Engineer: The target is a bacterial ABM domain-containing protein: MIKVIARSVIKENHLTDALSLYKLLVAETVKEQGCISYELFQELDDPNNLTLVEEWDDMDALKRHTQTSHFVTLVEKLAAYEKELPVLIYKKLF

The starting binder is a nanobody: EVQLVESGGGVVQPGGSLRLSCAASGFTFSNYGMYWYRQAAGIERELIASINRDGSTYYVKSVKGRFTISRDNSENTMYLQMNSLRAEDTGLYYCAKANGNLTVEGLLSPALINYWGQGTLVTVSS

Where is the site?

Analyst: It spans the target's helical residues between Met59 and Ala79, then a stretch of strand and loop from Glu82 to Ile89. Numbering is sequential along each chain, not by an antibody scheme. Every structure and effect on binding here is a computational prediction, not a measurement.

Engineer: The first mutant is Ala111Asp, in the binder's CDR3, where alanine only grazes target Met59 and Lys63. Would you expect it to help the binder engage?

Analyst: No, predicted engagement seems unaffected. Aspartate grazes the same two residues, apparently too lightly for its charge to matter. The starting design stays.

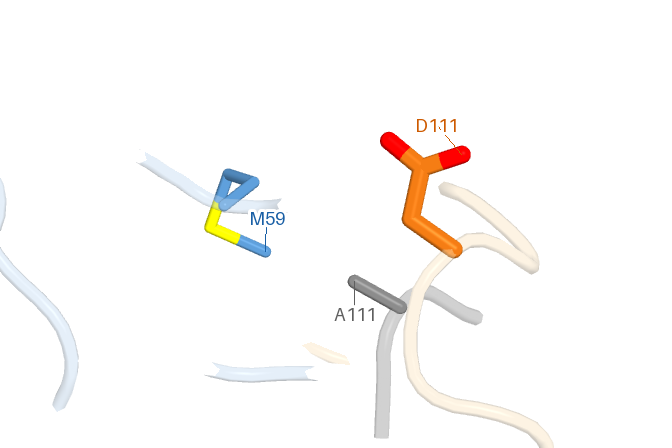
Ala111Asp beside target Met59, with the old side chain gray, the new one orange and the target's residues blue. The close-ups each come from a single predicted structure, whose polar contacts are dashed; a bond that most other predictions lack is treated as absent in the text.

Engineer: Leu112 in CDR3 rests against target Leu62 and Ile89. Does Leu112Trp favour binding or disfavour it?

Analyst: It is predicted to disfavour it. The mutant cannot be placed reliably, so its contacts are unknown, but the indole may be too bulky for a hydrophobic patch that accommodates leucine.

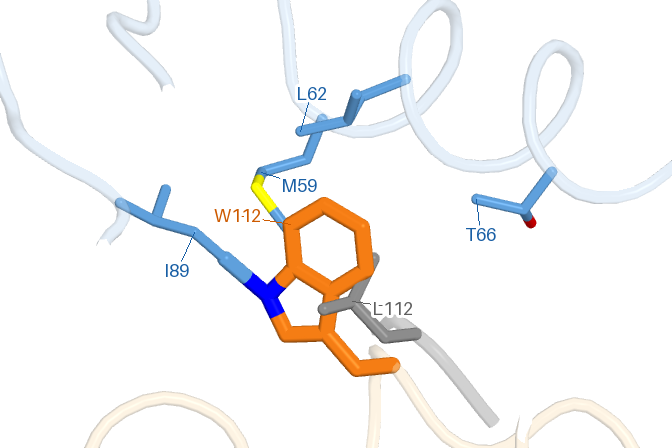
Leu112Trp with target Met59, Leu62, Thr66 and Ile89.

Engineer: Arg53 in CDR2 hydrogen-bonds to the target backbone at Ala79 and Glu82, lies against Ala79 and Glu84, and forms a salt bridge with Glu84. Does Arg53Ile improve complementarity?

Analyst: No, modelled binding worsens greatly, and no dependable pose emerges. A short, branched hydrocarbon can supply neither the hydrogen bonds nor the charge, which probably explains the loss.

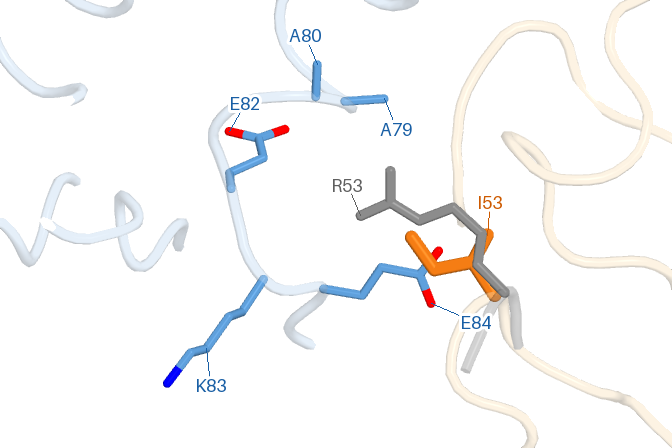
Arg53Ile laid onto the earlier pose, near target Ala79, Glu82 and Glu84.

Engineer: Binder Asn52 just brushes target Glu84, and binder Ile113 does the same to target Lys63. Would you expect Asn52Arg/Ile113Asp to help?

Analyst: No, it is expected to hinder engagement severely, leaving the binder's placement uncertain. Both new charges look complementary to their target neighbours, but proximity does not guarantee salt-bridge geometry. Either mutation could be responsible.

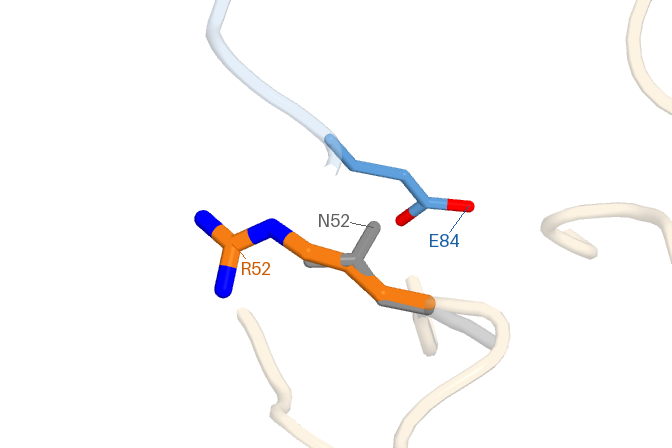
Asn52Arg laid onto the earlier pose, near target Glu84.

Engineer: Arg53Asn/Asn114Thr replaces the arginine that reaches target Ala79, Glu82 and Glu84, plus a CDR3 asparagine that hydrogen-bonds to target Thr66. Does it favour binding or disfavour it?

Analyst: It disfavours it in the prediction, with no trustworthy pose. Both replacements are polar but shorter, so they may fall short of the original partners.

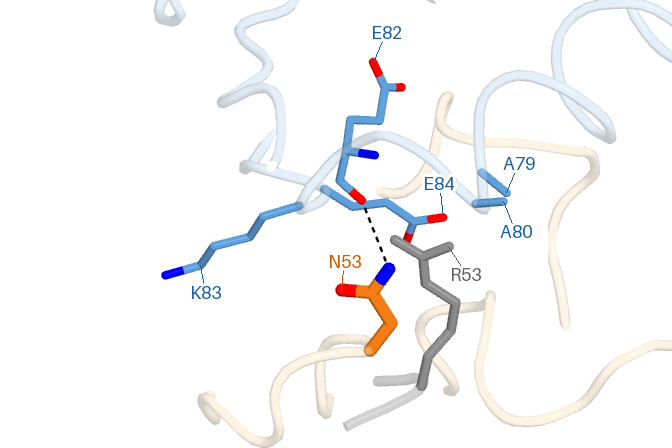
Arg53Asn with target Ala79, Glu82 and Glu84.

Engineer: Does Arg53Val/Asn114Ser, at those same contacts, improve complementarity?

Analyst: No, computed binding worsens, and the pose is again unresolved. Valine's side chain cannot hydrogen-bond, and serine may not reach target Thr66, though their effects cannot be separated.

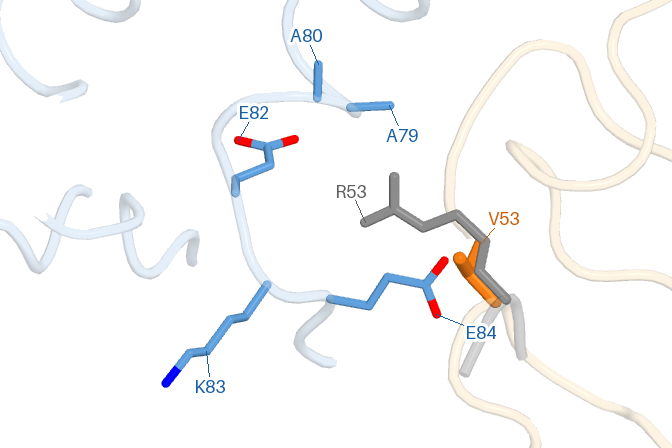
Arg53Val laid onto the earlier pose, near target Ala79, Glu82 and Glu84.

Engineer: Asn99 in CDR3 hydrogen-bonds to the backbone of target Thr66 and sits against Phe71 and Val72. Would you expect Asn99Gln to help?

Analyst: No, it is predicted to hinder engagement. There is no reliable complex to inspect, but glutamine keeps the amide and adds one methylene, which suggests that reach matters here.

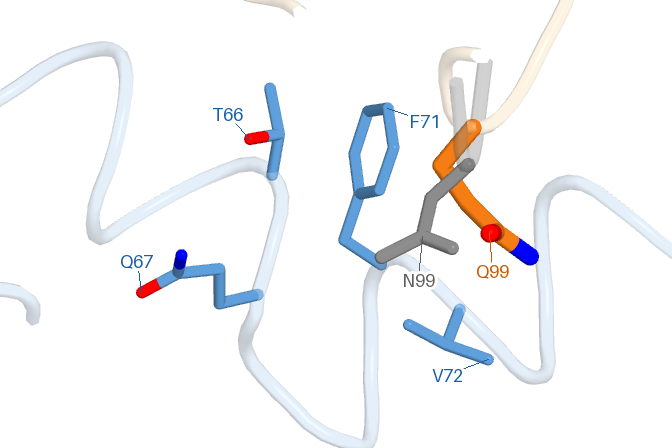
Asn99Gln with target Thr66, Gln67, Phe71 and Val72.

Engineer: Asn99Asp/Leu112Ile changes that same asparagine and the leucine lying on target Leu62 and Ile89. Is binding favoured or disfavoured?

Analyst: Strongly disfavoured, by the prediction, and the binder finds no convincing position. Aspartate cannot donate a hydrogen bond to a backbone carbonyl, and isoleucine branches closer to the main chain than leucine. Either conservative-looking change could spoil the fit.

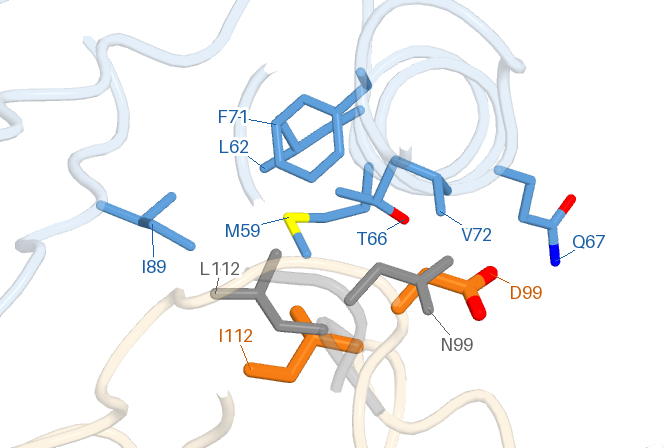
Asn99Asp/Leu112Ile with target Leu62, Thr66, Phe71, Val72 and Ile89.

Engineer: Pro110 in CDR3 has no consistent contact with the target. Does Pro110Gly improve complementarity?

Analyst: No, predicted binding is about unchanged, and glycine makes no lasting contact either. Binder Thr28, Asn31 and Thr103 gain contacts with target Glu76, Ala79 and Val87, respectively, while binder Thr103 and Glu105 lose target Leu85 and Pro86. These shifts may cancel out. The starting design remains the best design so far.

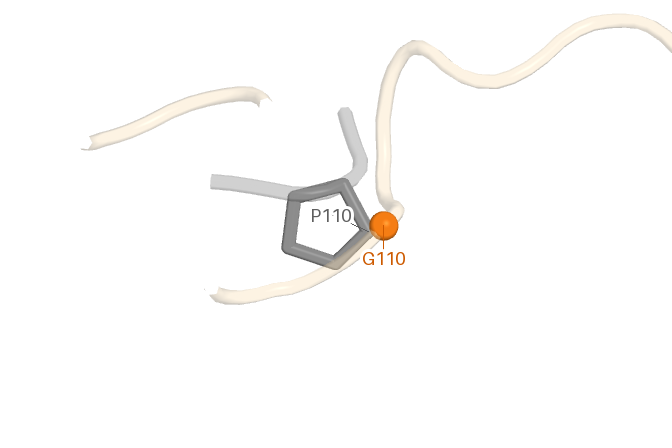
Pro110Gly, with no target residue close enough to be drawn.

Engineer: Would you expect Asn114Leu to help, at the position that hydrogen-bonds to target Thr66?

Analyst: No, it is expected to hinder engagement badly, and no credible pose remains. Leucine is similar in size but has no polar group, so that hydrogen bond is probably important.

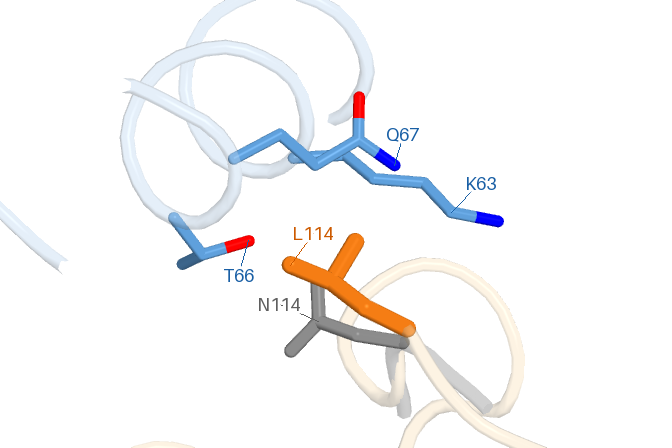
Asn114Leu laid onto the earlier pose, near target Lys63, Thr66 and Gln67.

Engineer: Asn31 in CDR1 only skims target Glu76 and Ala79. Does Asn31Tyr favour binding or disfavour it?

Analyst: It is predicted to favour it, making this the best design so far. Tyrosine lies against target Glu76, Ala79 and Ala80, and binder Thr28 gains a hydrogen bond to Glu76. Covering the helix with a ring seems to outweigh the losses: binder Arg53's salt bridge, and the packing of binder Thr103 and Glu105 on target Leu85 and Pro86.

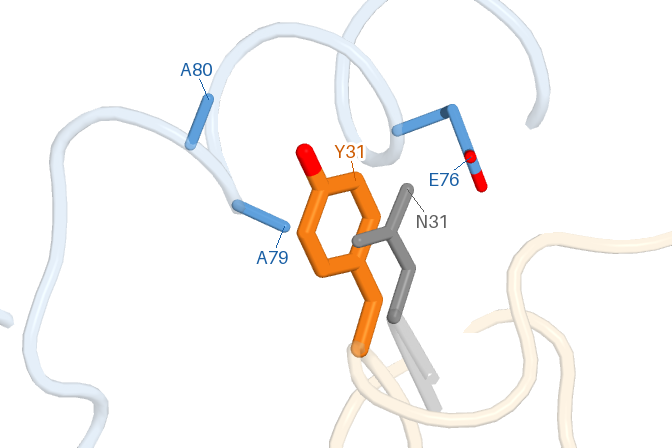
Asn31Tyr with target Glu76, Ala79 and Ala80.

Engineer: On that design, Tyr31Asn/Leu108Arg takes the ring off that helix and changes a CDR3 leucine with no regular target partner. Does it improve complementarity?

Analyst: No, modelled binding worsens sharply. Binder Asn31 hydrogen-bonds to target Glu76 and binder Arg53 regains its salt bridge, while the new Arg108 finds no stable partner. Losing the ring probably contributes, and Arg108 may disturb its own loop, though the contacts do not show that. Tyr31 stays.

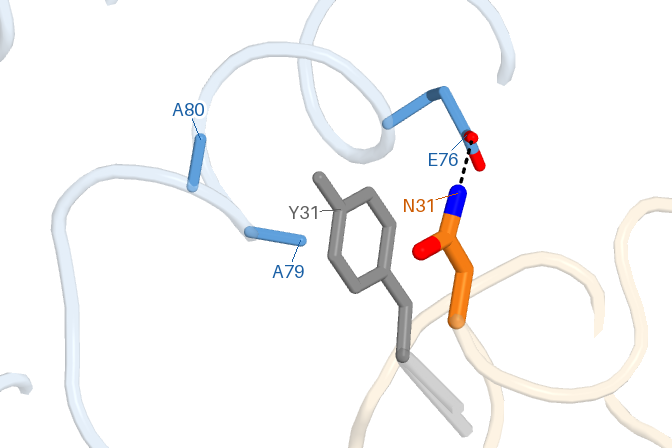
Tyr31Asn with target Glu76, Ala79 and Ala80.

Engineer: In the Tyr31 design, the backbone of binder Ala111 hydrogen-bonds to target Lys63. Would you expect Ala111Asp to help here?

Analyst: No, computed engagement seems unaffected, so alanine stays. Aspartate keeps the same bond, presumably because a main-chain contact depends little on the side chain.

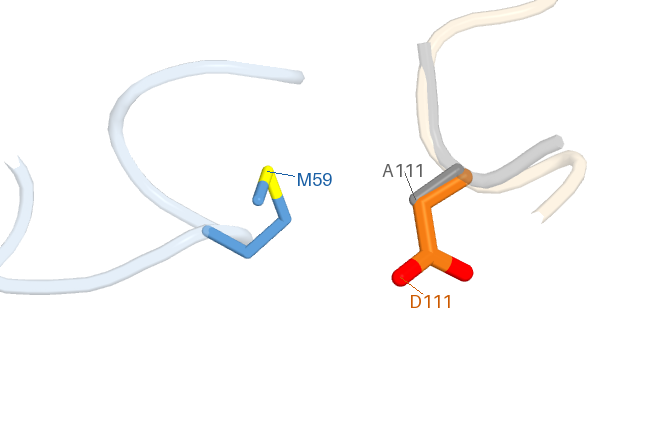
Ala111Asp beside target Met59.

Engineer: Gly100 in CDR3 hardly reaches target Phe71. Does Gly100Leu favour binding or disfavour it?

Analyst: It strongly favours predicted binding and is carried forward with Tyr31. Leucine nestles among target Leu62, Thr66, Phe71 and Val87, probably filling a largely hydrophobic hollow that glycine leaves empty. Binder Asn101 gains a hydrogen bond to the backbone of target Glu84 and contact with Pro86, and the backbone of binder Thr28 bonds to target Glu76.

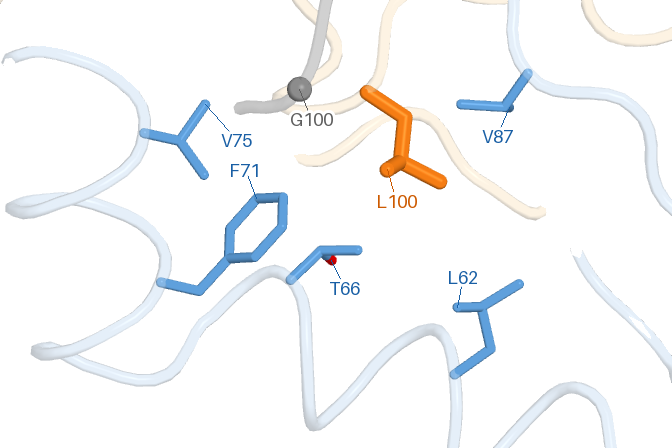
Gly100Leu with target Leu62, Thr66, Phe71, Val75 and Val87.

Engineer: Binder Tyr31 now rests on target Glu76 and Ala79, and binder Leu112 on target Met59, Leu62 and Lys63. Does Tyr31Arg/Leu112Met improve complementarity?

Analyst: No, predicted binding is far worse, so neither is kept. Methionine retains all three partners, but arginine keeps only Ala79. Binder Thr28 loses its backbone bond to target Glu76 and binder Leu100 loses target Val87, although binder Arg53 recovers its salt bridge. The missing ring is a plausible cause, but methionine's flexibility could also cost something.

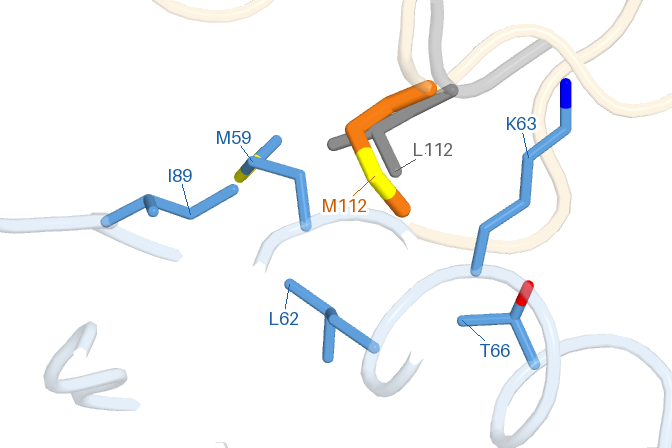
Leu112Met with target Met59, Leu62, Lys63, Thr66 and Ile89.

Engineer: In the best design so far, binder Arg53 only grazes target Ala79 and Glu82, and binder Ala111 has its backbone bond to target Lys63. Would you expect Arg53Trp/Ala111Asp to help?

Analyst: Yes, it is predicted to help, and both mutations are kept. Tryptophan lies against target Lys83 and hydrogen-bonds to the Glu84 backbone, while aspartate preserves the Lys63 bond. Binder Tyr31 trades target Glu76 for Val75 and a hydrogen bond to Glu82. Binder Thr28 gains target Ala79, and binder Asn114 loses a bond to target Gln67.

Ala111Asp alone is neutral in two earlier designs, so tryptophan is the likelier contributor, though it is not tested alone. Like arginine, and unlike isoleucine, valine or asparagine, it combines long reach with a hydrogen-bond donor. Arginine may also have little left to lose in this design.

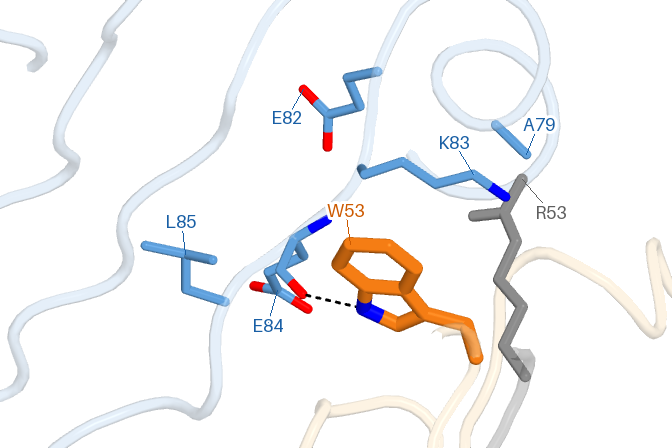
Arg53Trp with target Ala79, Glu82, Lys83, Glu84 and Leu85.

Engineer: Thr103 in CDR3 lightly meets target Pro86, Val87 and Leu88, and binder Asp111 bonds to target Lys63 through its backbone. Does Thr103Ile/Asp111Tyr favour binding or disfavour it?

Analyst: It is computed to disfavour it heavily. Isoleucine settles on target Pro86 and Leu88, and tyrosine keeps the Lys63 bond while adding contact with Met59 and a hydrogen bond to Asp60. Binder Tyr32 also gains a bond to target Glu76. However, binder Tyr31 loses target Val75, and binder Asn101 loses its packing and its own backbone's bond to target Glu84. The larger side chains may gain peripheral contacts by displacing more valuable ones.

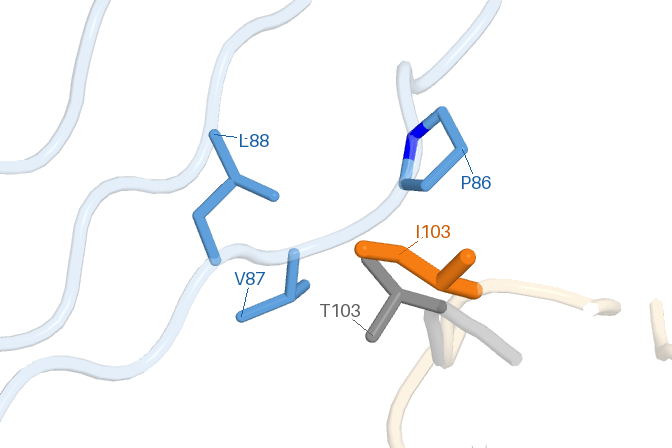
Thr103Ile with target Pro86, Val87 and Leu88.

Engineer: Which design is best overall?

Analyst: The one carrying Asn31Tyr/Arg53Trp/Gly100Leu/Ala111Asp. Its predicted binding is far better than the starting design's, and its interface is modelled with confidence. Its sequence is: EVQLVESGGGVVQPGGSLRLSCAASGFTFSYYGMYWYRQAAGIERELIASINWDGSTYYVKSVKGRFTISRDNSENTMYLQMNSLRAEDTGLYYCAKANLNLTVEGLLSPDLINYWGQGTLVTVSS

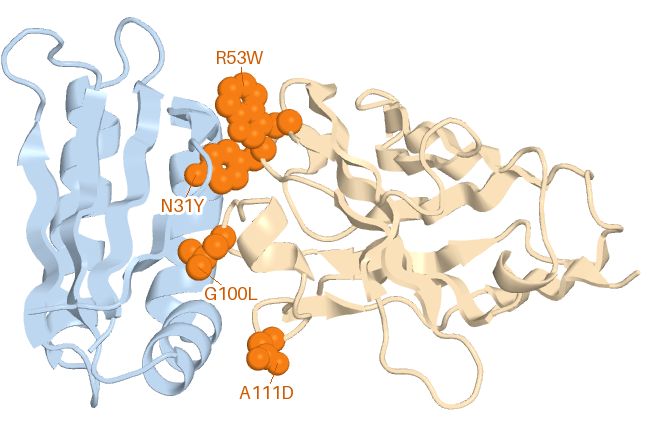
The final complex, with the target pale blue, the binder pale orange and the side chains that differ from the start as orange spheres.

Engineer: What does this target want from a binder?

Analyst: The predictions favour a hydrophobic side chain such as leucine at binder position 100, against target Thr66, Phe71 and Val87. They favour tyrosine at 31, over the target helix at Val75 and Ala79, and a large hydrogen-bond donor such as tryptophan at 53, beside target Lys83 and Glu84.

They also favour keeping binder Asn99 and Asn114, which both bond to target Thr66, and binder Leu112, against target Met59 and Lys63. Binder Asn101 holds the target from Glu84 to Val87 and binder Thr28 bonds to target Glu76, though no mutant tests either. Binder positions 111 and 113 meet target Lys63 through their backbones, and 111 accepts alanine or aspartate.

The predictions argue against isoleucine at 53, a longer amide at 99, tryptophan at 112 and leucine at 114. They also give no support to adding a charge merely because an opposite one is nearby, or to adding bulk at the edge at the expense of central contacts.